# Substitutions in a minibinder against an AtaL-like protein

The target is an AtaL-like protein from Saccharothrix.

Target sequence: MTVTITHTVPIPLDPAGPRPDFDEIWRSMLHKAENPVEFVPSITECRVVERYDDGFVREVVFWGVDRVLERVTPERERGRILFEVIDHPEMVMITNELTEDATGRYSFTLTYVLSEGRGAKLRAESEFIDKFEDVIRETAATTVVQLGRTATGSPAQH

Starting binder: MSDEEELEELAEEMFGKKNQKKLSKKQFERIKKRMKKVFKKMMKKRGKSDEEGEELFDLMFILLQFVQ

Predicted starting complex, target first:
Amino acid sequence: MTVTITHTVPIPLDPAGPRPDFDEIWRSMLHKAENPVEFVPSITECRVVERYDDGFVREVVFWGVDRVLERVTPERERGRILFEVIDHPEMVMITNELTEDATGRYSFTLTYVLSEGRGAKLRAESEFIDKFEDVIRETAATTVVQLGRTATGSPAQH
Amino acid sequence: MSDEEELEELAEEMFGKKNQKKLSKKQFERIKKRMKKVFKKMMKKRGKSDEEGEELFDLMFILLQFVQ
């Protein structure tokens, strides 16, 4: 049985600027998936190593030291991007999900899917998890600020 | 400052909200090593061995790494 951990943060929008629609933010999330260096503090390098009709494989380098391959699969119907981590002993998959509530506000949800043994050990240490959840949520909040900005302006720098 | 506060400051230095700074490999390793030391001290106070504390740190560091 896999273990999941989920964090949801709001996507702030400029109240003085034009409001992006769902697809504009979605395209920003797709751009981030292919070009994560500008968004994700831990990722220092990224290249797309293979493309498919329904997604791509990317090679990311964390902190200049750890190389990881991820199969990236956008699912527009669900507003969700899957990042399947290839050959990693602990992290099976991450998902990014875009939702819009009844008031038209957008949220970003990060979900981790961990291998069974490691996830169970982490959950057993609940007090410890609370401390790191705050750091995780703040880091995600930083990432999503950029999504709103790129959705309303020029395309992210190509 | 408490161990918890120190750990939060180190995490902010590594994963922080400001302009993404380019940590050198040496800076990264130094900060990570300090985070691990502080974390293991916190876990020892909770009755965990050095090995258990290190395993939990490695797992949590993976979570922070994969905030993507």

All structures and outcomes here are computed predictions, and binding has not been measured.

## 1. Binder positions 8, 23 and 67

Glu8 to Ser, Leu23 to Asn and Val67 to Asp are together predicted to be harmful, so the starting binder remains the reference. Binder Val67 sits against target Leu110, Ile136, Thr139 and Ala140, whereas Asp makes only faint contact, probably because a charge suits this largely nonpolar pocket poorly. Binder Ser8 also loses the salt bridge to target Lys131, and Asn23 the packing on target Trp63.

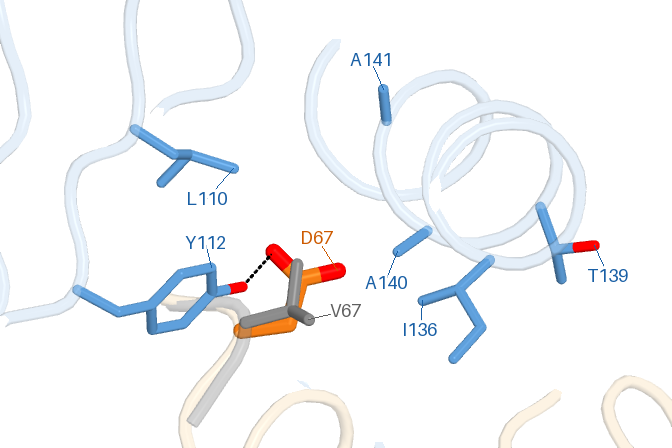
Binder Val67 to Asp near target Leu110, Ile136, Thr139 and Ala140, with the old side chain gray, the new one orange and target residues blue. Each close-up shows one of several predicted models, with close polar atoms joined by dashes; the discussion ignores those that don't recur across predictions.

## 2. Binder positions 20, 25 and 43

The variant with Gln20 to Lys, Lys25 to Asp and Met43 to Glu is predicted to be harmful and is dropped. In a shifted pose, the binder's new loop lysine hydrogen-bonds to the backbone of target Val37 and Val40. However, the acids in its second helix lose contact with target Val65 and Phe128, nonpolar partners that probably prefer the longer hydrocarbon stretches of Lys and Met.

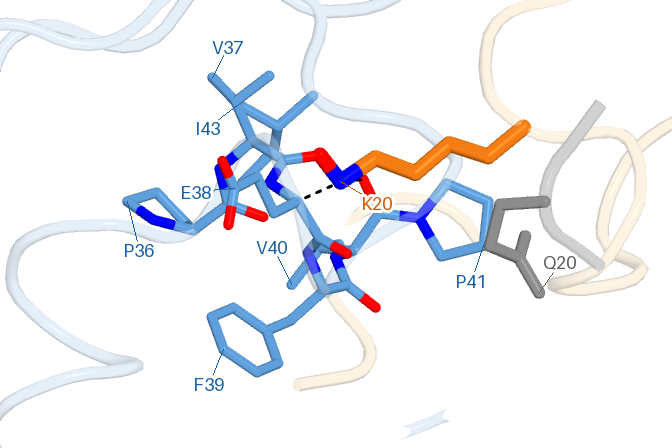
Binder Gln20 to Lys beside target Val37, Val40 and Pro41.

## 3. Binder positions 8 and 68

Combining Glu8 to Asp with Gln68 to Leu is predicted to be harmful, and the reference stands. Binder Asp8 keeps the salt bridge to target Lys131, though not the packing. The larger loss is at the binder's C-terminus, where Gln68 hydrogen-bonds to target Arg58 and Glu70 and, through a backbone bond, to Asn96. Leu loses these bonds and merely grazes the site, suggesting that it needs a polar partner.

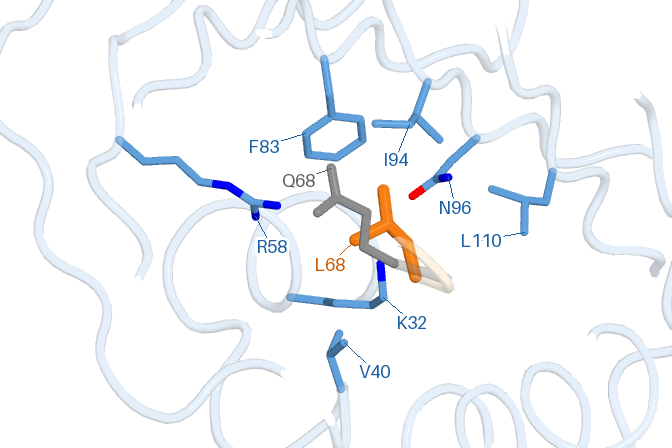
Binder Gln68 to Leu among target Val40, Arg58, Ile94 and Asn96.

## 4. Binder positions 43, 60 and 67

Met43 to Ile, Met60 to Trp and Val67 to Trp are jointly predicted to be harmless but bring no gain, so they are not kept. Binder Ile43 still covers target Phe128, while Trp60 trades target Leu122 and Phe128 for Val135 and retains Phe132. Binder Trp67 keeps the valine's partners and reaches target Phe108, Tyr112 and Thr143, so this pocket apparently has room for a large ring.

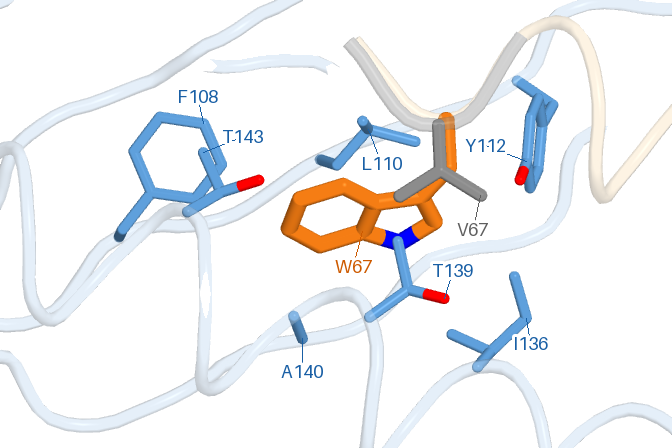
Binder Val67 to Trp among target Phe108, Leu110, Tyr112, Ile136 and Thr143.

## 5. Binder positions 64 and 68

Leu64 to Glu with Gln68 to Met is predicted to be severely harmful and is discarded. Binder Leu64, in the third helix, rests on target Phe132, Val135 and Ile136; Glu all but leaves this nonpolar patch. Binder Met68 loses the bonds to target Arg58, Glu70 and Asn96, making only a backbone hydrogen bond to target Lys32. The pose shifts, plausibly because neighboring anchors are lost together.

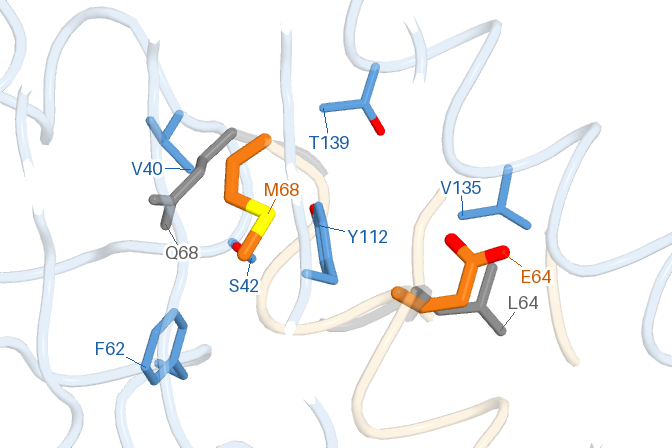
Binder Leu64 to Glu and Gln68 to Met near target Val40, Ser42 and Val135, with the old binder overlaid on the new pose.

## 6. Binder positions 17 and 60

Lys17 to Leu and Met60 to Leu are together predicted to be helpful, and this variant becomes the reference. In the binder's loop, Leu17 keeps target Thr142 but releases Glu138. Binder Leu60 retains target Leu122 and Phe132 and exchanges Phe128 for Ile129. A branched, less flexible side chain may fit this hydrophobic surface better than Met, although neither substitution is tested alone.

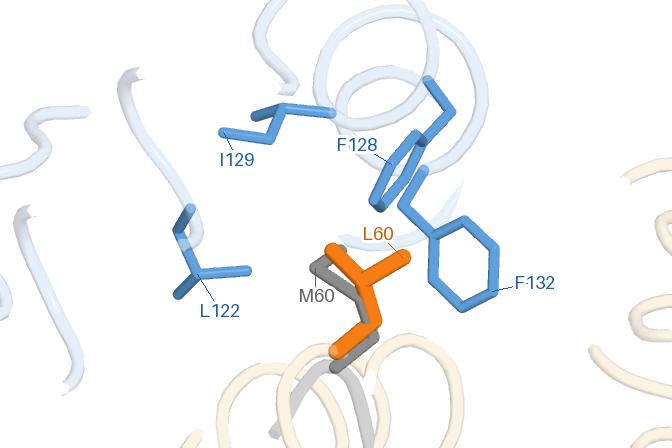
Binder Met60 to Leu against target Leu122, Phe128, Ile129 and Phe132.

## 7. Binder positions 22, 55 and 59

The set Lys22 to Glu, Glu55 to Tyr and Leu59 to Met is predicted to be harmful and is not adopted. In the reference, binder Lys22 hydrogen-bonds to the backbone of target Val37, Val40, Pro41 and Ile43; Glu cannot donate such bonds and loses contact. Binder Tyr55 packs against target Arg118 and Lys121 but forfeits the salt bridges to them. Binder Met59 exchanges target Lys121 for Leu114. The lost polar interactions are the likelier cost.

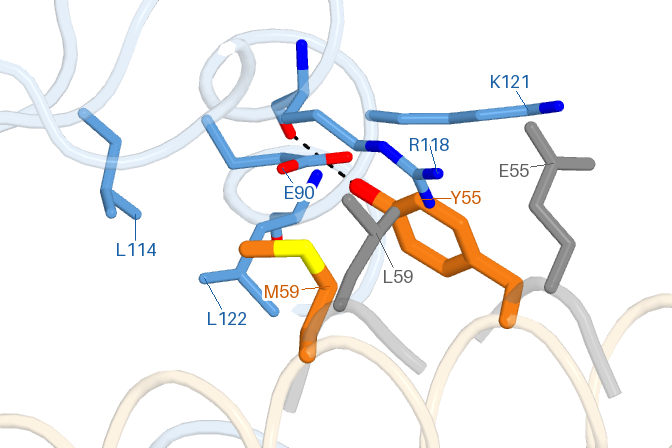
Binder Glu55 to Tyr and Leu59 to Met near target Leu114, Arg118, Lys121 and Leu122.

## 8. Binder positions 63, 65 and 67

With Leu63 to Phe, Gln65 to Leu and Val67 to Ile, the effect is predicted to be harmful, leaving the reference unchanged. Binder Phe63 keeps the leucine's partners, including target Ile5, Tyr112 and Leu114, and binder Leu65 still meets target Ser42, Phe62 and Trp63. Binder Ile67 loses target Leu110 and Ala140. Since Trp fits there, shape is a likelier problem than size, but the contacts leave the cause uncertain.

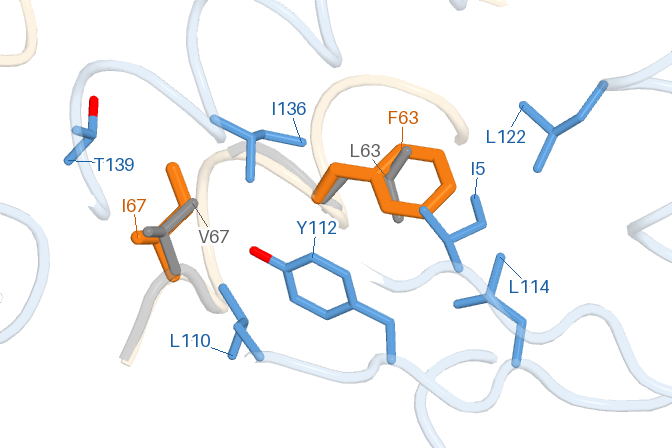
Binder Leu63 to Phe and Val67 to Ile near target Ile5, Leu110, Tyr112 and Ile136.

## 9. Binder positions 17 and 61

Leu17 to Ile and Phe61 to Tyr form a pair that is predicted to be harmful and is set aside. Binder Tyr61 stays on target Trp63 and adds a hydrogen bond to target Asp66. Binder Ile17, however, leaves target Thr142 and only brushes the nearby helix surface. Branching close to the backbone may suit this binder loop poorly.

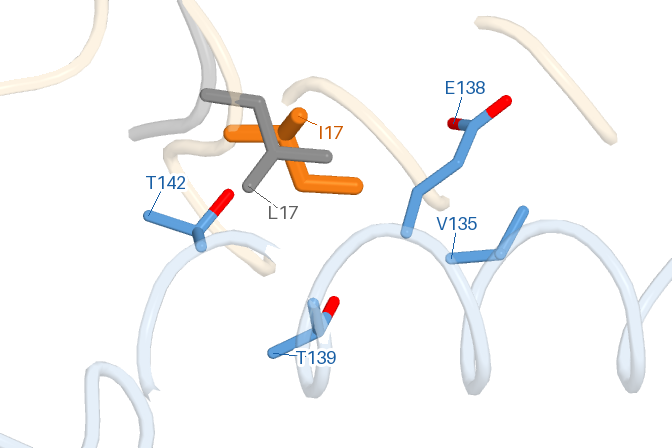
Binder Leu17 to Ile near target Val135, Glu138, Thr139 and Thr142.

## 10. Binder positions 17 and 28

Pairing Leu17 to Ile with Phe28 to Arg is predicted to be harmful, and the reference is retained. Here binder Ile17 keeps target Thr142, so loss of that contact cannot explain both isoleucine variants. Binder Arg28 still packs on target Trp63 and hydrogen-bonds to its backbone, but loses target Val65. An aromatic ring may cover this nonpolar loop better than a charged side chain.

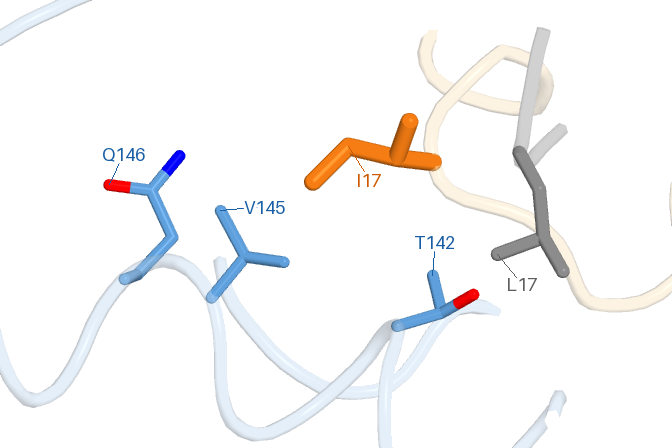
Binder Leu17 to Ile near target Thr142, Val145 and Gln146, with the old binder overlaid on the new pose.

## 11. Binder positions 12, 15 and 29

Glu12 to Arg, Phe15 to Asn and Glu29 to Leu are collectively predicted to be helpful and carry forward as the new reference. In the binder's first helix, Glu12 lies near the like-charged target Glu138; Arg forms a salt bridge instead and packs on target Val135. Binder Asn15 gives up target Pro41 and Trp63 but hydrogen-bonds to target Thr139. Binder Leu29 settles on target Val65, which Glu hardly reaches. Each improvement in chemical match may contribute.

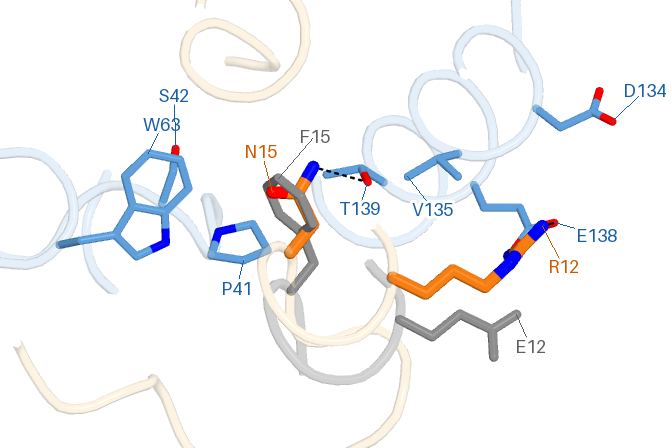
Binder Glu12 to Arg and Phe15 to Asn near target Trp63, Val135, Glu138 and Thr139.

## 12. Binder positions 43 and 65

Met43 to Phe with Gln65 to Ala is predicted to be harmful and is not retained. Binder Phe43 keeps target Phe128 and adds contact with target Glu125. Binder Ala65 preserves the backbone bond to target Ser42 and the packing on target Phe62 and Trp63, but loses the glutamine's hydrogen bond to target Asp66. That loss, or a bulky ring beside an acid, could be responsible.

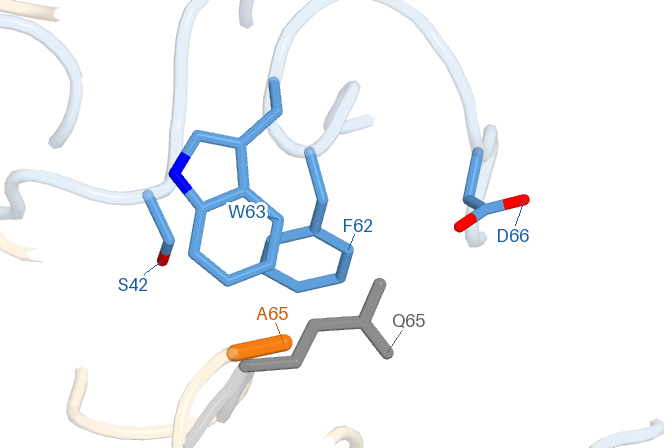
Binder Gln65 to Ala beside target Ser42, Phe62, Trp63 and Asp66.

## 13. Binder positions 55, 56 and 58

The combination of Glu55 to Asp, Leu56 to Asp and Asp58 to Asn is predicted to be harmless, without displacing the reference. Binder Asp55 keeps the salt bridges to target Arg118 and Lys121, and Asp56 replaces the leucine's packing with a bridge to target Lys121. These acids also approach target Glu90 and Glu125, respectively, so attraction and repulsion may cancel. Binder Asn58 makes little contact.

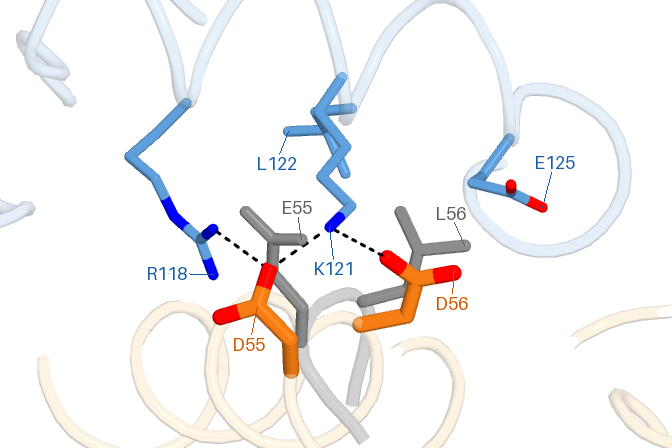
Binder Glu55 to Asp and Leu56 to Asp near target Arg118, Lys121 and Glu125.

## 14. Binder positions 46 and 59

Together, Arg46 to Ile and Leu59 to Ile are predicted to be harmful, so the reference holds. Binder Arg46 bridges to target Glu125 and Glu127 and lies against Phe128, whereas Ile touches only target Lys131. Binder Ile59 keeps target Arg118, Lys121 and Leu122 but loses Glu90. Removing a positive charge from an acidic patch is a plausible cause.

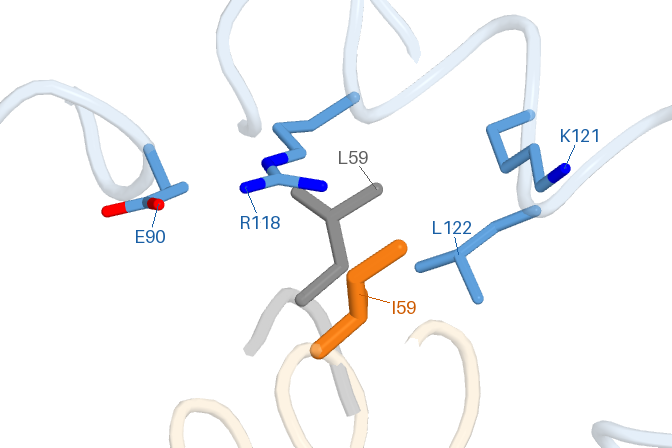
Binder Leu59 to Ile among target Glu90, Arg118, Lys121 and Leu122.

## 15. Binder positions 8 and 62

The variant carrying Glu8 to Leu and Ile62 to Ala is predicted to be helpful and takes over as the reference. Binder Glu8 by now scarcely touches the target, while Leu packs on target Phe132. Binder Ala62 largely withdraws from target His88, Glu90 and Met91. The new hydrophobic contact may drive the gain, or the smaller residue may relieve crowding; the pair does not distinguish these explanations.

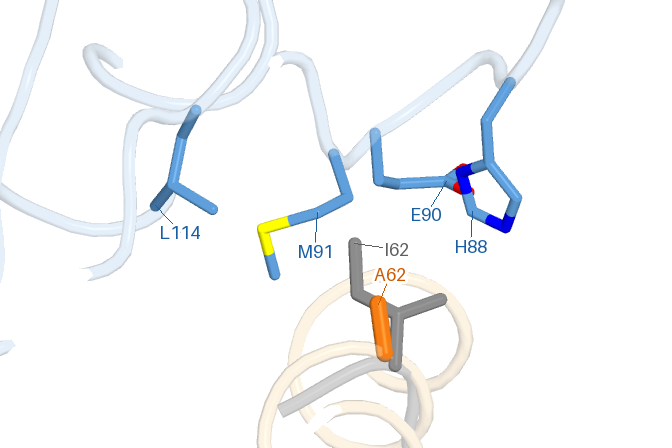
Binder Ile62 to Ala beside target His88, Glu90 and Met91.

## 16. Binder positions 2, 43 and 65

Ser2 to Thr, Met43 to Phe and Gln65 to Ala are predicted to be harmful in combination and are dropped. Binder position 2 makes no stable target contact with either residue. As in variant 12, binder Phe43 adds target Glu125 and Ala65 loses the hydrogen bond to target Asp66. The repetition implicates this pair without separating its members.

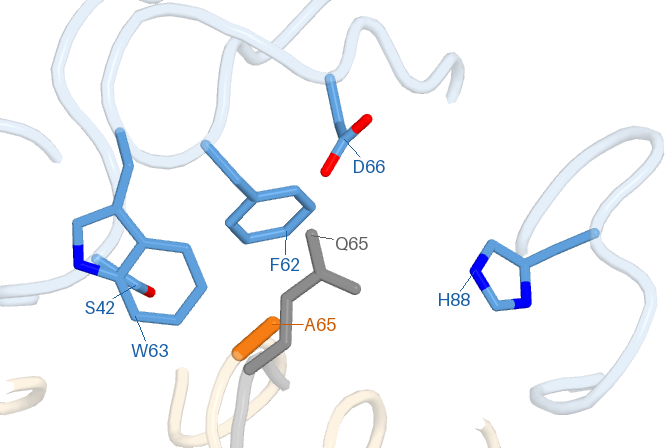
Binder Gln65 to Ala near target Ser42, Phe62, Trp63 and Asp66.

## 17. Binder positions 7 and 58

Leu7 to Phe plus Asp58 to Asn is predicted to be harmless, and the reference stays. Binder Phe7 covers the same target Phe128 and Phe132 as Leu. Binder Asn58 removes a like charge near target Glu90 but hardly touches it, suggesting that this repulsion matters little.

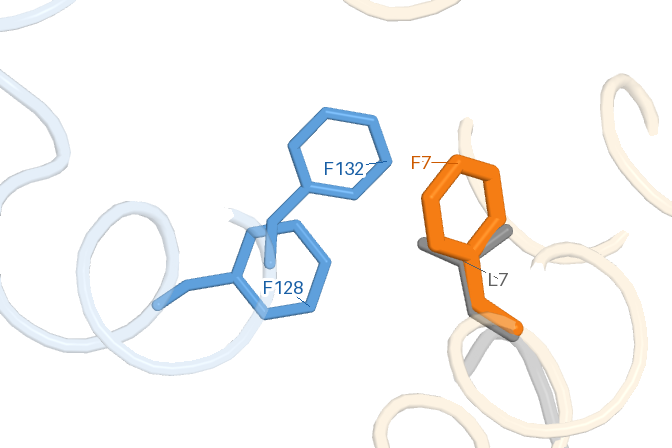
Binder Leu7 to Phe against target Phe128 and Phe132.

## The final design and the target's preferences

The best design is variant 15, predicted to be far better than the start, with a confidently modelled interface. It carries Glu8 to Leu, Glu12 to Arg, Phe15 to Asn, Lys17 to Leu, Glu29 to Leu, Met60 to Leu and Ile62 to Ala.

Final binder: MSDEEELLELAREMNGLKNQKKLSKKQFLRIKKRMKKVFKKMMKKRGKSDEEGEELFDLLFALLQFVQ

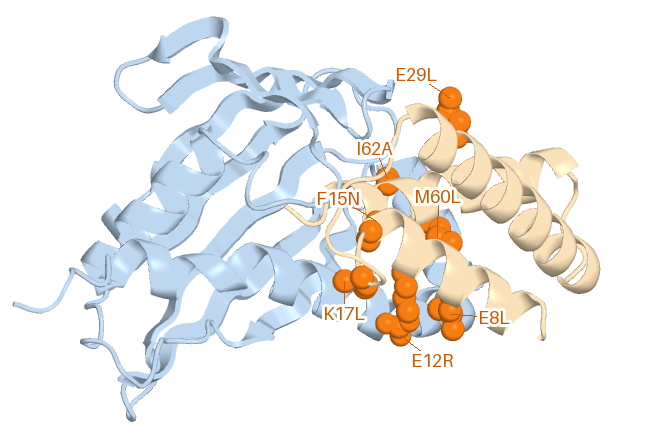
The final complex, with the target pale blue, the binder pale orange and side chains that differ from the start as orange spheres.

Although every substitution was tested in combination, the predictions favor a hydrophobic core built on the binder's third helix and tail. Binder Leu63, Phe66 and Val67 sit against the target's strands and adjoining helices. Nonpolar residues at binder positions 7, 8, 43 and 60 cover target Phe128 and Phe132, and those at 28, 29 and 61 cover target Trp63 and Val65. Leu is favored at binder position 17, and Ala suffices at 62.

Around this core, the predictions favor matched polar groups: binder Gln68 with target Arg58 and Glu70, Gln65 with target Asp66, Asn15 with target Thr139, and Lys22 with the backbone around target Val40. They also favor positive binder residues at 12 and 46, facing target Glu138 and Glu125, and an acid at 55, facing target Lys121.

They disfavor variants that put acids at binder positions 43, 64 or 67, Ile at 17, or nonpolar residues at 68. Extra bulk that only adds contacts brings no predicted advantage.